The starting design was a 113-residue nanobody for which no reliable position could be modelled on its target, a helix-turn-helix transcriptional regulator from Vibrio. All structures and binding outcomes described here were computed, not measured.

Target sequence: MDQNLASTITESETAHFFGYSSSYFSKLFFRHFGRTFNAYVTHARIRQAKRLLAEQRQSKITHIAYCCGFNDVAYFSKVFKKKTGTTPAAYRQSY

Starting nanobody: DVQLVESGGGLVQPGGSLRLSCAASESSLGSKAAAWYRQGPGEQRELVAVILKKFIEIYADSVKGRFTISRDNAKNMVYLLMSNLRPEDTAVYYCNRAKNIPWGQGTQVTVSS

The two are predicted to dock like this:
């Protein structure tokens, strides 16, 4: 089960703060950024994780997951592998 | 009421850099999402960059890799660092930091050879 409720709430909050309905914001976002809001946020979280794995070689994987906005390391690892093709630990070992 | 003041614009050559600043009159707004928009001549205001609570920065494709949005909560400031500027980046730039805050006057960025 997907437990990443924070990204869904973030889209609604972002739309609300800028004065758009969620559906209009979703369309505007896709038009200007080329992907859905949630896909972009997930991509940004994984990009940050890659950077931290390379830079913070001594940090625990759980700490890096938390820093990237994940509250469940198992879920983080699943998403990371889905997006990059490898586990966070294996990714860090290759750099 | 909260007032937003954009600054840091100017005339710059293509390839140049500028850092725009957005100040707010109240410090309580520094913890929420913030964005930069721009409006070119005869165009609608368009979203350029968004920064969410943590490290999530979202950019229009036209500026990705060249612009960086950031914030300094101690100074209650939001910034847009613009690098490798192009003539098509010429616009008035506006920030927005929370719902129901009126637009500021913006800051003009002009990129010309």
């Amino acid at each position: 089960m997907d437990q990443n409720l924070a990204s869904t709430i973030t889209e609604s909050e972002t739309a609300h703060f800028f004065g758009y309905s969620s559906s209009y914001f979703s369309k505007l976002f896709f038009r200007h950024f080329g992907r859905t809001f949630n896909a972009y946020v997930t991509h940004a979280r994984i990009r940050q994780a890659k950077r931290l794995l390379a830079e913070q070689r001594q940090s625990k994987i759980t700490h890096i997951a938390y820093c990237c906005g994940f509250n469940d390391v198992a879920y983080f690892s699943k998403v990371f592998k889905k997006k990059t093709g490898t586990t966070p630990a294996a990714y860090r070992q290759s750099y | 009421d909260v007032q937003l003041v954009e600054s840091g614009g100017g005339l710059v050559q293509p390839g140049g850099s500028l850092r725009l600043s957005c100040a707010a009159s109240e410090s309580s707004l520094g913890s929420k999402a913030a964005a930069w928009y721009r409006q070119g001549p005869g165009e609608q205001r368009e979203l350029v960059a968004v920064i969410l609570k943590k490290f999530i920065e979202i950019y229009a494709d036209s500026v990705k890799g060249r612009f960086t949005i950031s914030r300094d909560n101690a100074k209650n400031m939001v910034y847009l660092l613009m690098s490798n500027l192009r003539p098509e980046d010429t616009a008035v730039y506006y920030c927005n930091r929370a719902k129901n805050i009126p637009w500021g006057q913006g800051t003009q960025v002009t990129v010309s050879s």

Numbering runs sequentially along each chain, without an antibody scheme, and residues belong to the binder unless marked as the target's. Each step modified the parent sequence, meaning the best design up to that point.

Step 1 introduced p.Phe55Asn and p.Ile58Leu in CDR2 and p.Lys99Arg in CDR3, where the old residues had no assignable contacts. For this binder, the changes greatly helped predicted binding and were kept. Leu58 settled against target Phe29, Phe33, Phe37, Tyr40 and Val41, while Asn55 grazed target Gln48. Arg99 lay against target His16 and Gly19 and formed a backbone-to-backbone hydrogen bond with target Phe17. Covering the aromatic patch with leucine plausibly contributed, although no change was isolated.

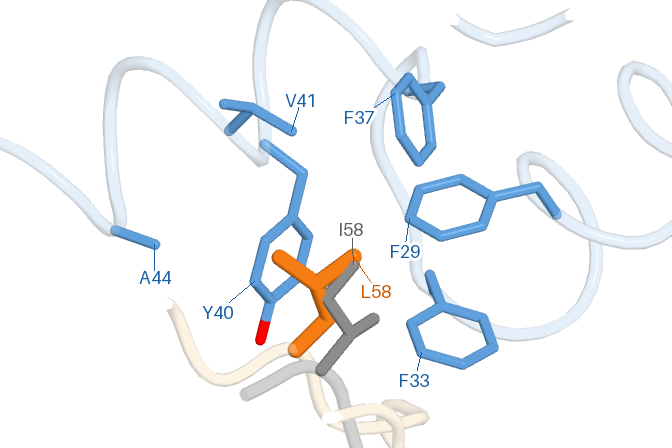
The p.Ile58Leu change, with the old side chain gray, the new one orange, and target Phe29, Phe33, Phe37, Tyr40, Val41 and Ala44 blue. Throughout, dashed lines are the polar contacts of just the one model drawn; the text follows the consensus of the predictions, so the two can differ.

Step 2 combined p.Ala34Met in CDR1 with p.Val50Thr and p.Glu57Asp in CDR2. Val50 had rested on target Phe18, which Ala34 brushed, and the Glu57 backbone had hydrogen-bonded to target Arg47. Given these changes, predicted binding dropped sharply. No dependable pose remained, perhaps partly because threonine put a hydroxyl against a nonpolar ring.

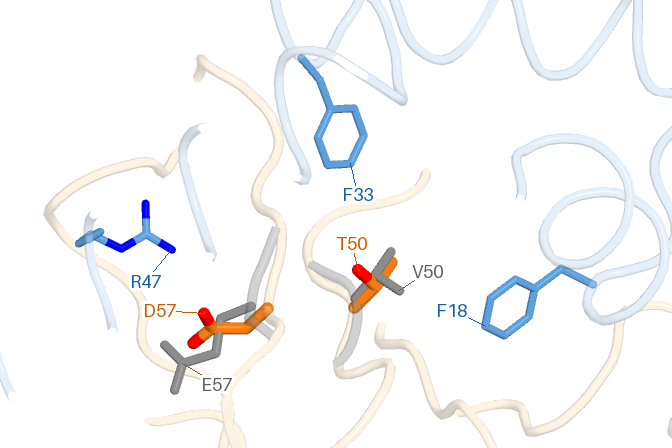
Changes p.Glu57Asp and p.Val50Thr, overlaid on the parent pose, with target Phe18, Phe33 and Arg47.

Step 3 made p.Lys53Pro, p.Glu57Asp and p.Leu58Ile at CDR2 residues that had met the target's Ile9, Arg47 and aromatic patch, respectively. Computed affinity decreased greatly relative to the parent sequence, and placement became uncertain. Proline may have distorted the loop, or isoleucine, which branches closer to the backbone than leucine, may have fitted poorly.

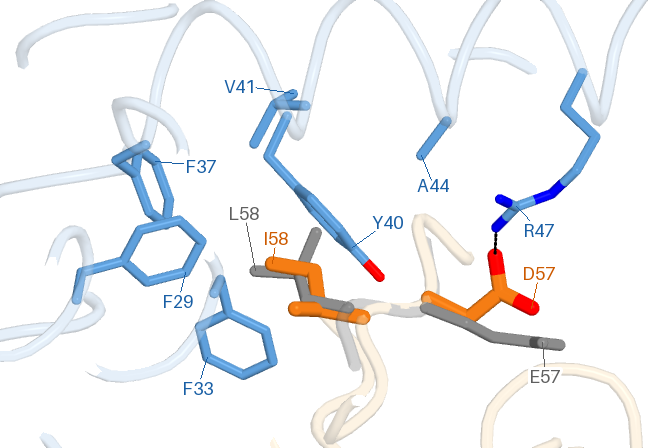
Changes p.Leu58Ile and p.Glu57Asp with target Phe29, Phe33, Tyr40 and Arg47.

Step 4 paired p.Ala34Arg, at the edge of target Phe18, with p.Tyr59Trp in CDR2, where the backbone had hydrogen-bonded to target Tyr40. The pair lowered predicted affinity substantially and left no reliable complex. Both side chains grew, so crowding was a possible cause.

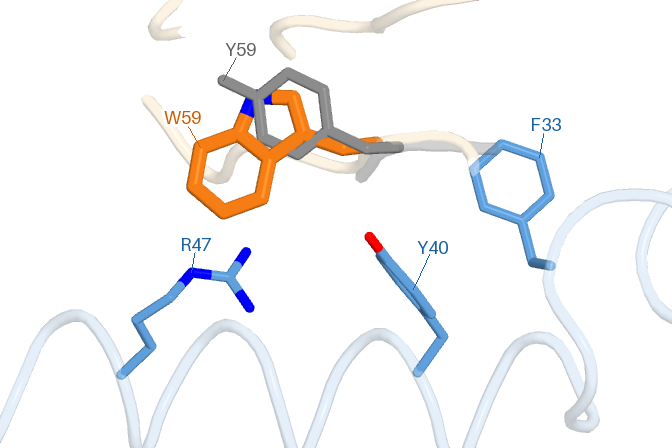
The p.Tyr59Trp change with target Phe33, Tyr40 and Arg47.

Step 5 revisited those sites with p.Ala34His and p.Tyr59Asp, adding p.Leu52Tyr in CDR2, where leucine had contacted target Ile9 and Phe37. This made for a much worse predicted binder with no settled position. A bulkier residue at 52 or a charge at 59 may have suited the largely hydrophobic surface badly.

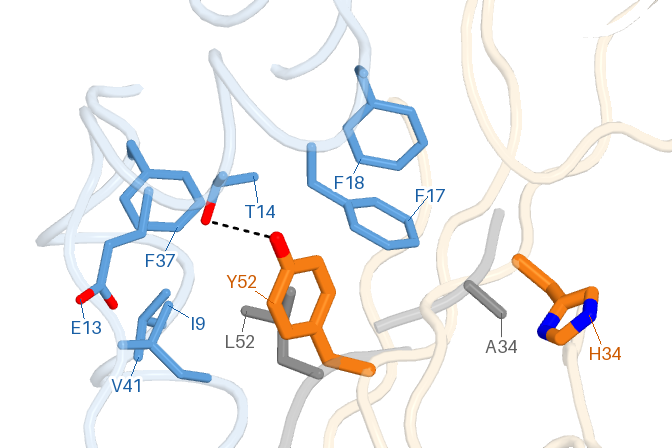
Changes p.Leu52Tyr and p.Ala34His with target Ile9, Thr14, Phe18 and Phe37.

Step 6 comprised p.Ala35Arg, p.Val50Ile and p.Ile56Phe. Ala35 in CDR1 and Val50 had both touched target Phe18, and Ile56 in CDR2 had leaned on target Arg45. The changes severely hindered modelled binding, leaving contacts unassignable. The space around target Phe18 may have been too tight for larger residues.

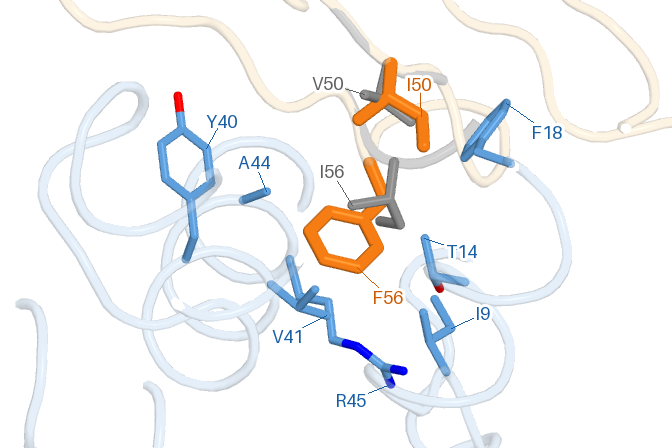
Changes p.Ile56Phe and p.Val50Ile, overlaid on the parent pose, with target Ile9, Phe18 and Arg45.

Step 7 applied p.Ala33Gly, p.Ile56Lys and p.Arg99Leu. Ala33 in CDR1 had contacted target Phe17 and Phe18, Ile56 target Arg45, and Arg99 target His16, Phe17 and Gly19. Predicted binding fell steeply, and no clear pose emerged. Glycine removed a packing methyl group, and lysine may have been repelled by the target arginine.

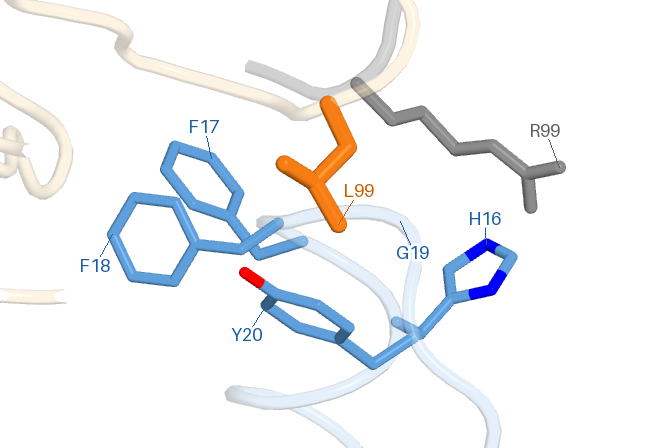
The p.Arg99Leu change, overlaid on the parent pose, with target His16, Phe17 and Gly19.

Step 8 introduced p.Ala35Ser, p.Leu58Met and p.Tyr59Leu, at residues that had engaged the target's Phe18, aromatic patch and Tyr40, respectively. Expected affinity decreased greatly relative to the parent sequence. Ser35 and Leu59 preserved their contacts, but Met58 lost target Val41, Leu52 lost target Phe37, and Lys54 lost target Gly69. CDR2 may have loosened, although these modest losses hardly explained so large a decline.

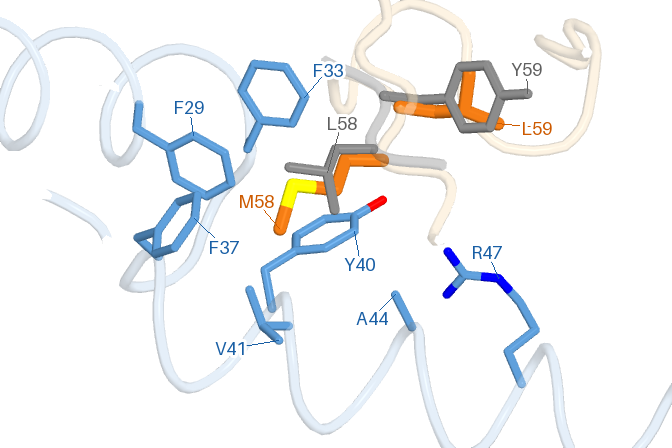
Changes p.Leu58Met and p.Tyr59Leu with target Phe29, Phe33, Tyr40 and Val41.

Step 9 combined p.Lys54Gly, p.Leu58Ser and p.Arg99Lys. Lys54 in CDR2 had hydrogen-bonded with target Gln48 and Tyr66 and touched target Gly69, while Leu58 and Arg99 sat as in step 1. Together the changes lowered predicted affinity sharply, with no trustworthy pose. Serine was probably too small and polar to cover the aromatic patch.

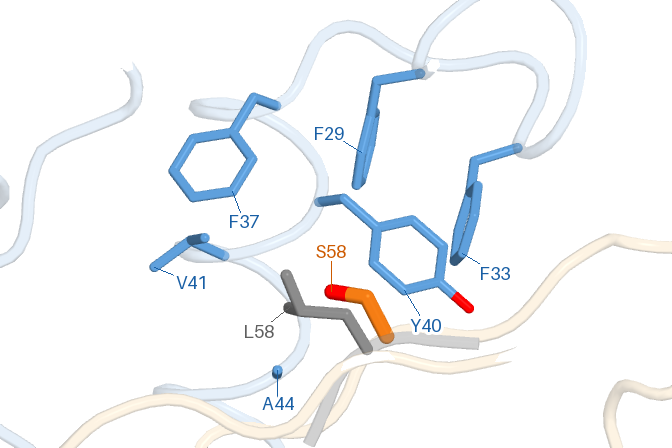
The p.Leu58Ser change with target Phe29, Phe33, Phe37 and Tyr40.

Step 10 made p.Ala33Phe, p.Lys54Tyr and p.Asn55Leu. The alanine had faced target Phe17 and Phe18, and the other two had lain by target Gln48. The result was a far worse predicted binder that could not be placed reliably. Added hydrophobic bulk may have crowded the interface.

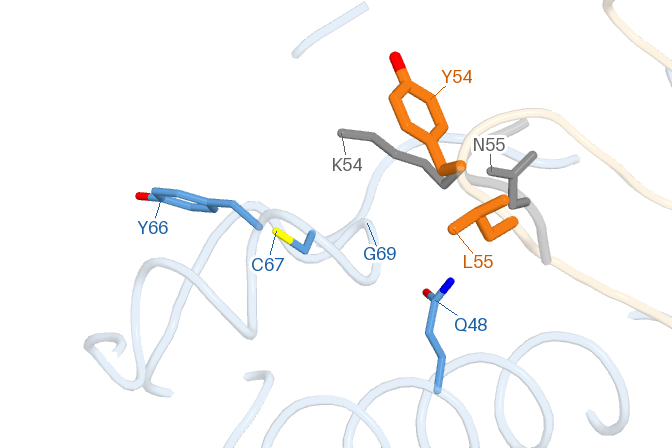
Changes p.Lys54Tyr and p.Asn55Leu, overlaid on the parent pose, with target Gln48, Tyr66 and Gly69.

Step 11 brought p.Ala34Gln, p.Lys53Pro and p.Arg99Gly to residues that had bordered target Phe18, Ile9 and His16, respectively. For this binder, they strongly hindered computed binding, and the pose became indeterminate. Losing the arginine's packing or constraining CDR2 could have been responsible.

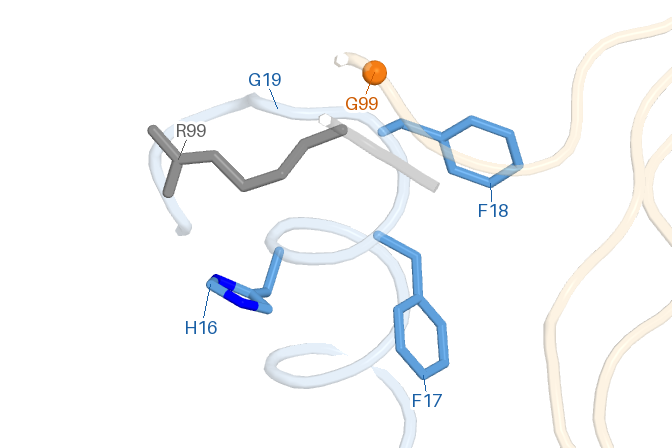
The p.Arg99Gly change with target His16, Phe17, Phe18 and Gly19.

Step 12 paired p.Ala33Pro with p.Asn96Met. Ala33 had rested on target Phe17 and Phe18, and Asn96 in CDR3 had only skimmed the latter. Predicted binding rose, and this variant became the parent sequence. Pro33 contacted both rings, and Met96 lay against target Phe18. Proline may have stiffened CDR1 while offering a compact nonpolar face, but the two effects were not separated.

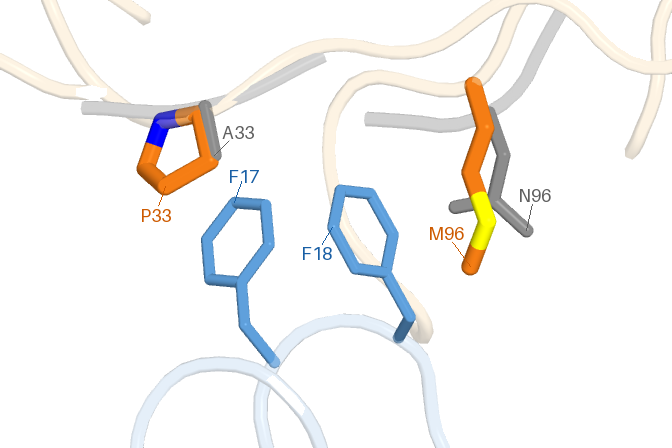
Changes p.Ala33Pro and p.Asn96Met with target Phe17 and Phe18.

Step 13 comprised p.Pro33Gly, p.Lys53Arg and p.Leu58Phe. Pro33 and Leu58 had covered their respective aromatic sites, and Lys53 had touched target Ile9 and hydrogen-bonded to the target Thr8 backbone. Modelled affinity decreased greatly relative to the parent sequence, without a credible pose. A more flexible CDR1 or an oversized ring at 58 offered possible explanations.

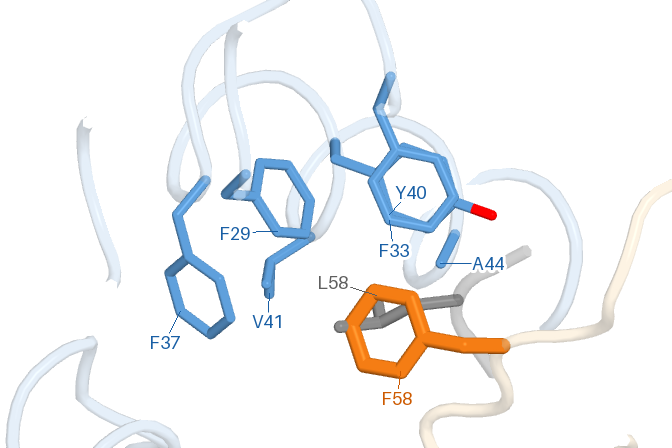
The p.Leu58Phe change with target Phe29, Phe33, Phe37 and Tyr40.

Step 14 applied p.Ile56Val, p.Tyr59Ser and p.Ala98Gly. Ile56 had contacted target Ile9 and Arg45, the Tyr59 backbone target Tyr40, and Ala98 in CDR3 target Phe17. The changes lowered predicted affinity markedly. Val56 no longer reached target Arg45, Ser59 lacked the backbone hydrogen bond, and Gly98 merely brushed target Phe17. Elsewhere, Lys32 lost target Phe17, Pro33 lost target Phe18, and framework Tyr37 lost its hydrogen bond to target Tyr20, suggesting that the smaller side chains had unsettled the wider interface.

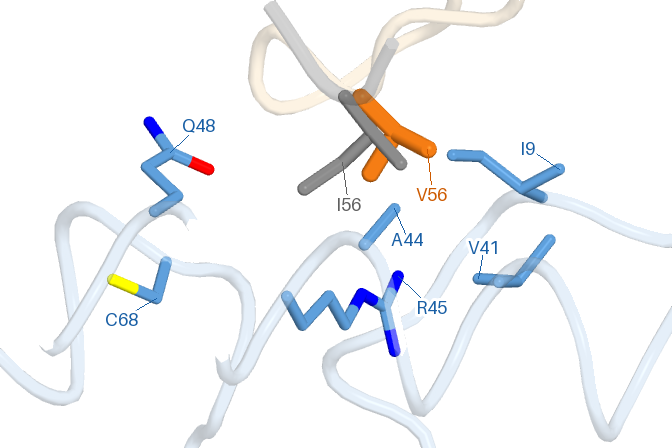
The p.Ile56Val change with target Ile9, Ala44, Arg45 and Gln48.

Step 15 combined p.Lys32Glu, p.Leu52His and p.Ala98Gly. Lys32 in CDR1 and Ala98 had touched target Phe17, and Leu52 target Ile9 and Phe37. These made for a better predicted binder and were carried forward. His52 stayed against target Ile9 and hydrogen-bonded to target Thr14, while Glu32 retained target Phe17 and Gly98 grazed it. Ile56 gained target Gln48, and Arg99 gained packing and hydrogen bonding with target His16, although Lys53 lost target Thr8 and Leu58 lost target Phe37. Histidine's ability to both pack and hydrogen-bond may have helped.

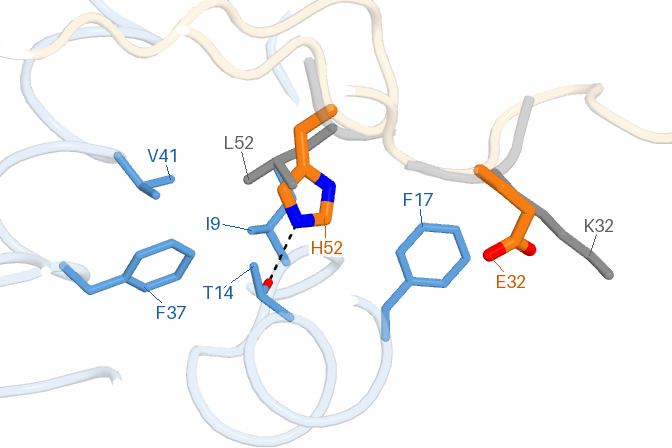
Changes p.Leu52His and p.Lys32Glu with target Ile9, Thr14 and Phe17.

Step 16 paired p.Ser31Asn, at a CDR1 site without lasting target contact, with p.Lys53Arg, where lysine had touched target Ile9. The pair was predicted to be roughly binding-neutral and was not retained. Asn31 remained unengaged, whereas Arg53 added a hydrogen bond to the target Thr8 backbone and a salt bridge with target Glu13, and Lys54 touched target Gly69. The cost of stripping water from charged groups may have offset these gains.

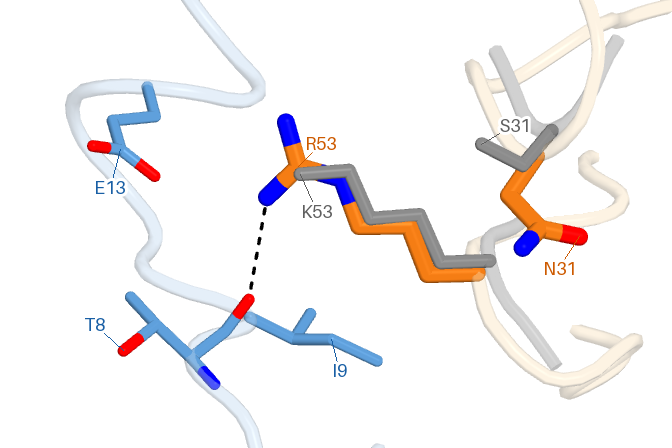
Changes p.Lys53Arg and p.Ser31Asn with target Thr8, Ile9 and Glu13.

Step 17 introduced p.Pro33Gln, p.Val50Thr and p.Lys54Arg. Pro33 and Val50 had both contacted target Phe18, and the Lys54 backbone had hydrogen-bonded to target Gln48. Predicted binding dropped steeply, leaving no dependable placement. As in step 2, replacing nonpolar packing around target Phe18 with polar groups was a plausible cause.

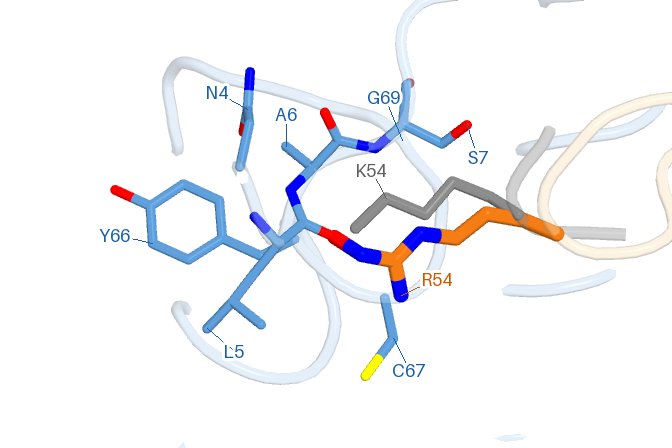
The p.Lys54Arg change with target Ser7, Tyr66, Cys67 and Gly69.

Step 18 repeated p.Ser31Asn and p.Lys53Arg and added p.Met96Asn, where methionine had rested on target Phe18. Computed affinity increased relative to the parent sequence, and all three were kept. Arg53 engaged target Thr8, Ile9 and Glu13 as before, Asn31 stayed free, and Asn96 still contacted target Phe18. Comparison with step 16 pointed to the return of Asn96 as beneficial in this background, though the contacts did not show why. It also hinted that the gain in step 12 had come from proline.

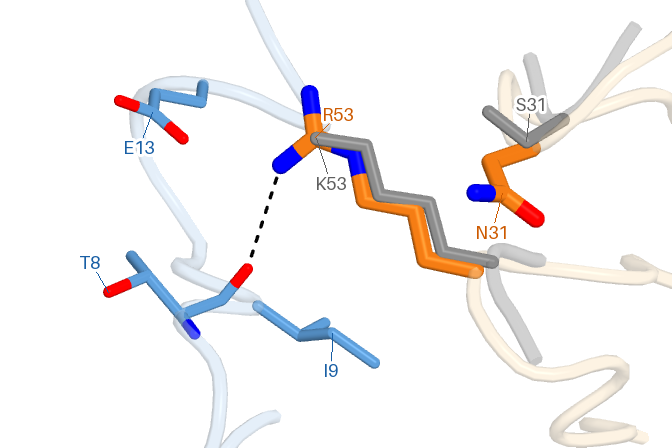
Changes p.Lys53Arg and p.Ser31Asn with target Thr8, Ile9 and Glu13.

Step 19 made p.His52Asn, p.Leu58Tyr and p.Tyr59Gln. His52 had engaged target Ile9 and Thr14, Leu58 target Phe29, Phe33 and Tyr40, and the Tyr59 backbone target Tyr40. The changes lowered predicted affinity greatly, and no reliable pose remained. Tyrosine, like phenylalanine, may have been the wrong shape for position 58.

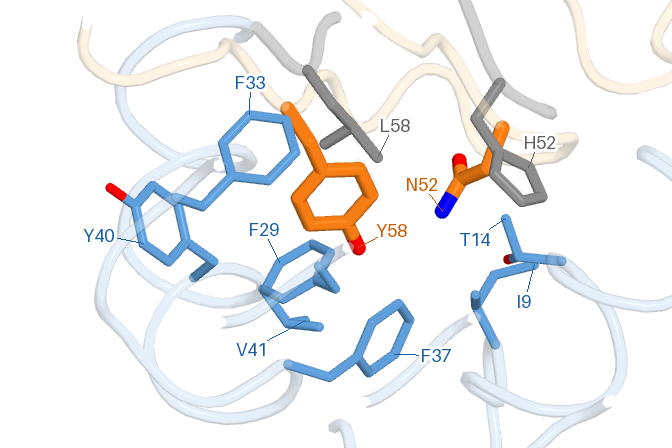
Changes p.Leu58Tyr and p.His52Asn with target Ile9, Thr14, Phe33 and Tyr40.

The best design overall came from step 18, with a confidently modelled interface and far better predicted binding than the start. It carried p.Ser31Asn, p.Lys32Glu, p.Ala33Pro, p.Leu52His, p.Lys53Arg, p.Phe55Asn, p.Ile58Leu, p.Ala98Gly and p.Lys99Arg.

Final nanobody: DVQLVESGGGLVQPGGSLRLSCAASESSLGNEPAAWYRQGPGEQRELVAVIHRKNIELYADSVKGRFTISRDNAKNMVYLLMSNLRPEDTAVYYCNRGRNIPWGQGTQVTVSS

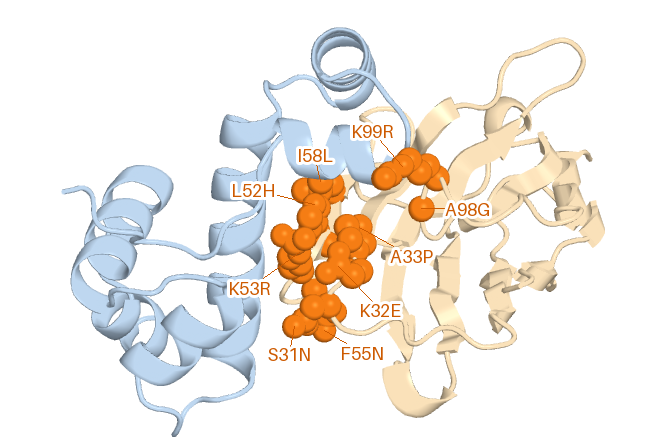
The whole final complex, with the target pale blue, the binder pale orange, and side chains differing from the start as orange spheres.

The predictions favored closely fitted cover for two aromatic regions of the target. Leu58 suited target Phe29, Phe33 and Tyr40, with framework Leu47, Ala60 and Asp61 also meeting target Phe33. Compact Pro33, Ala35, Val50 and Asn96 surrounded target Phe18. Beyond these, the favored design placed hydrophobic Ile56 against target Ile9, Ala44, Arg45 and Gln48, and used side chains that both packed and hydrogen-bonded: His52 near target Thr14, Arg53 near target Thr8 and Glu13, Lys54 near target Tyr66, and Arg99 at target His16. Glu57 formed a salt bridge with target Arg51, and Tyr37 and the Tyr59 backbone hydrogen-bonded to target Tyr20 and Tyr40, respectively.

The predictions disfavored every variant that replaced Val50, Lys54, Ile56, Glu57, Leu58, Tyr59 or Arg99, enlarged Ala34 or Ala35, put glycine or a large residue at 33, or put proline at 53. Because those changes always came in groups, they indicated what to avoid without establishing the cost of any one alone.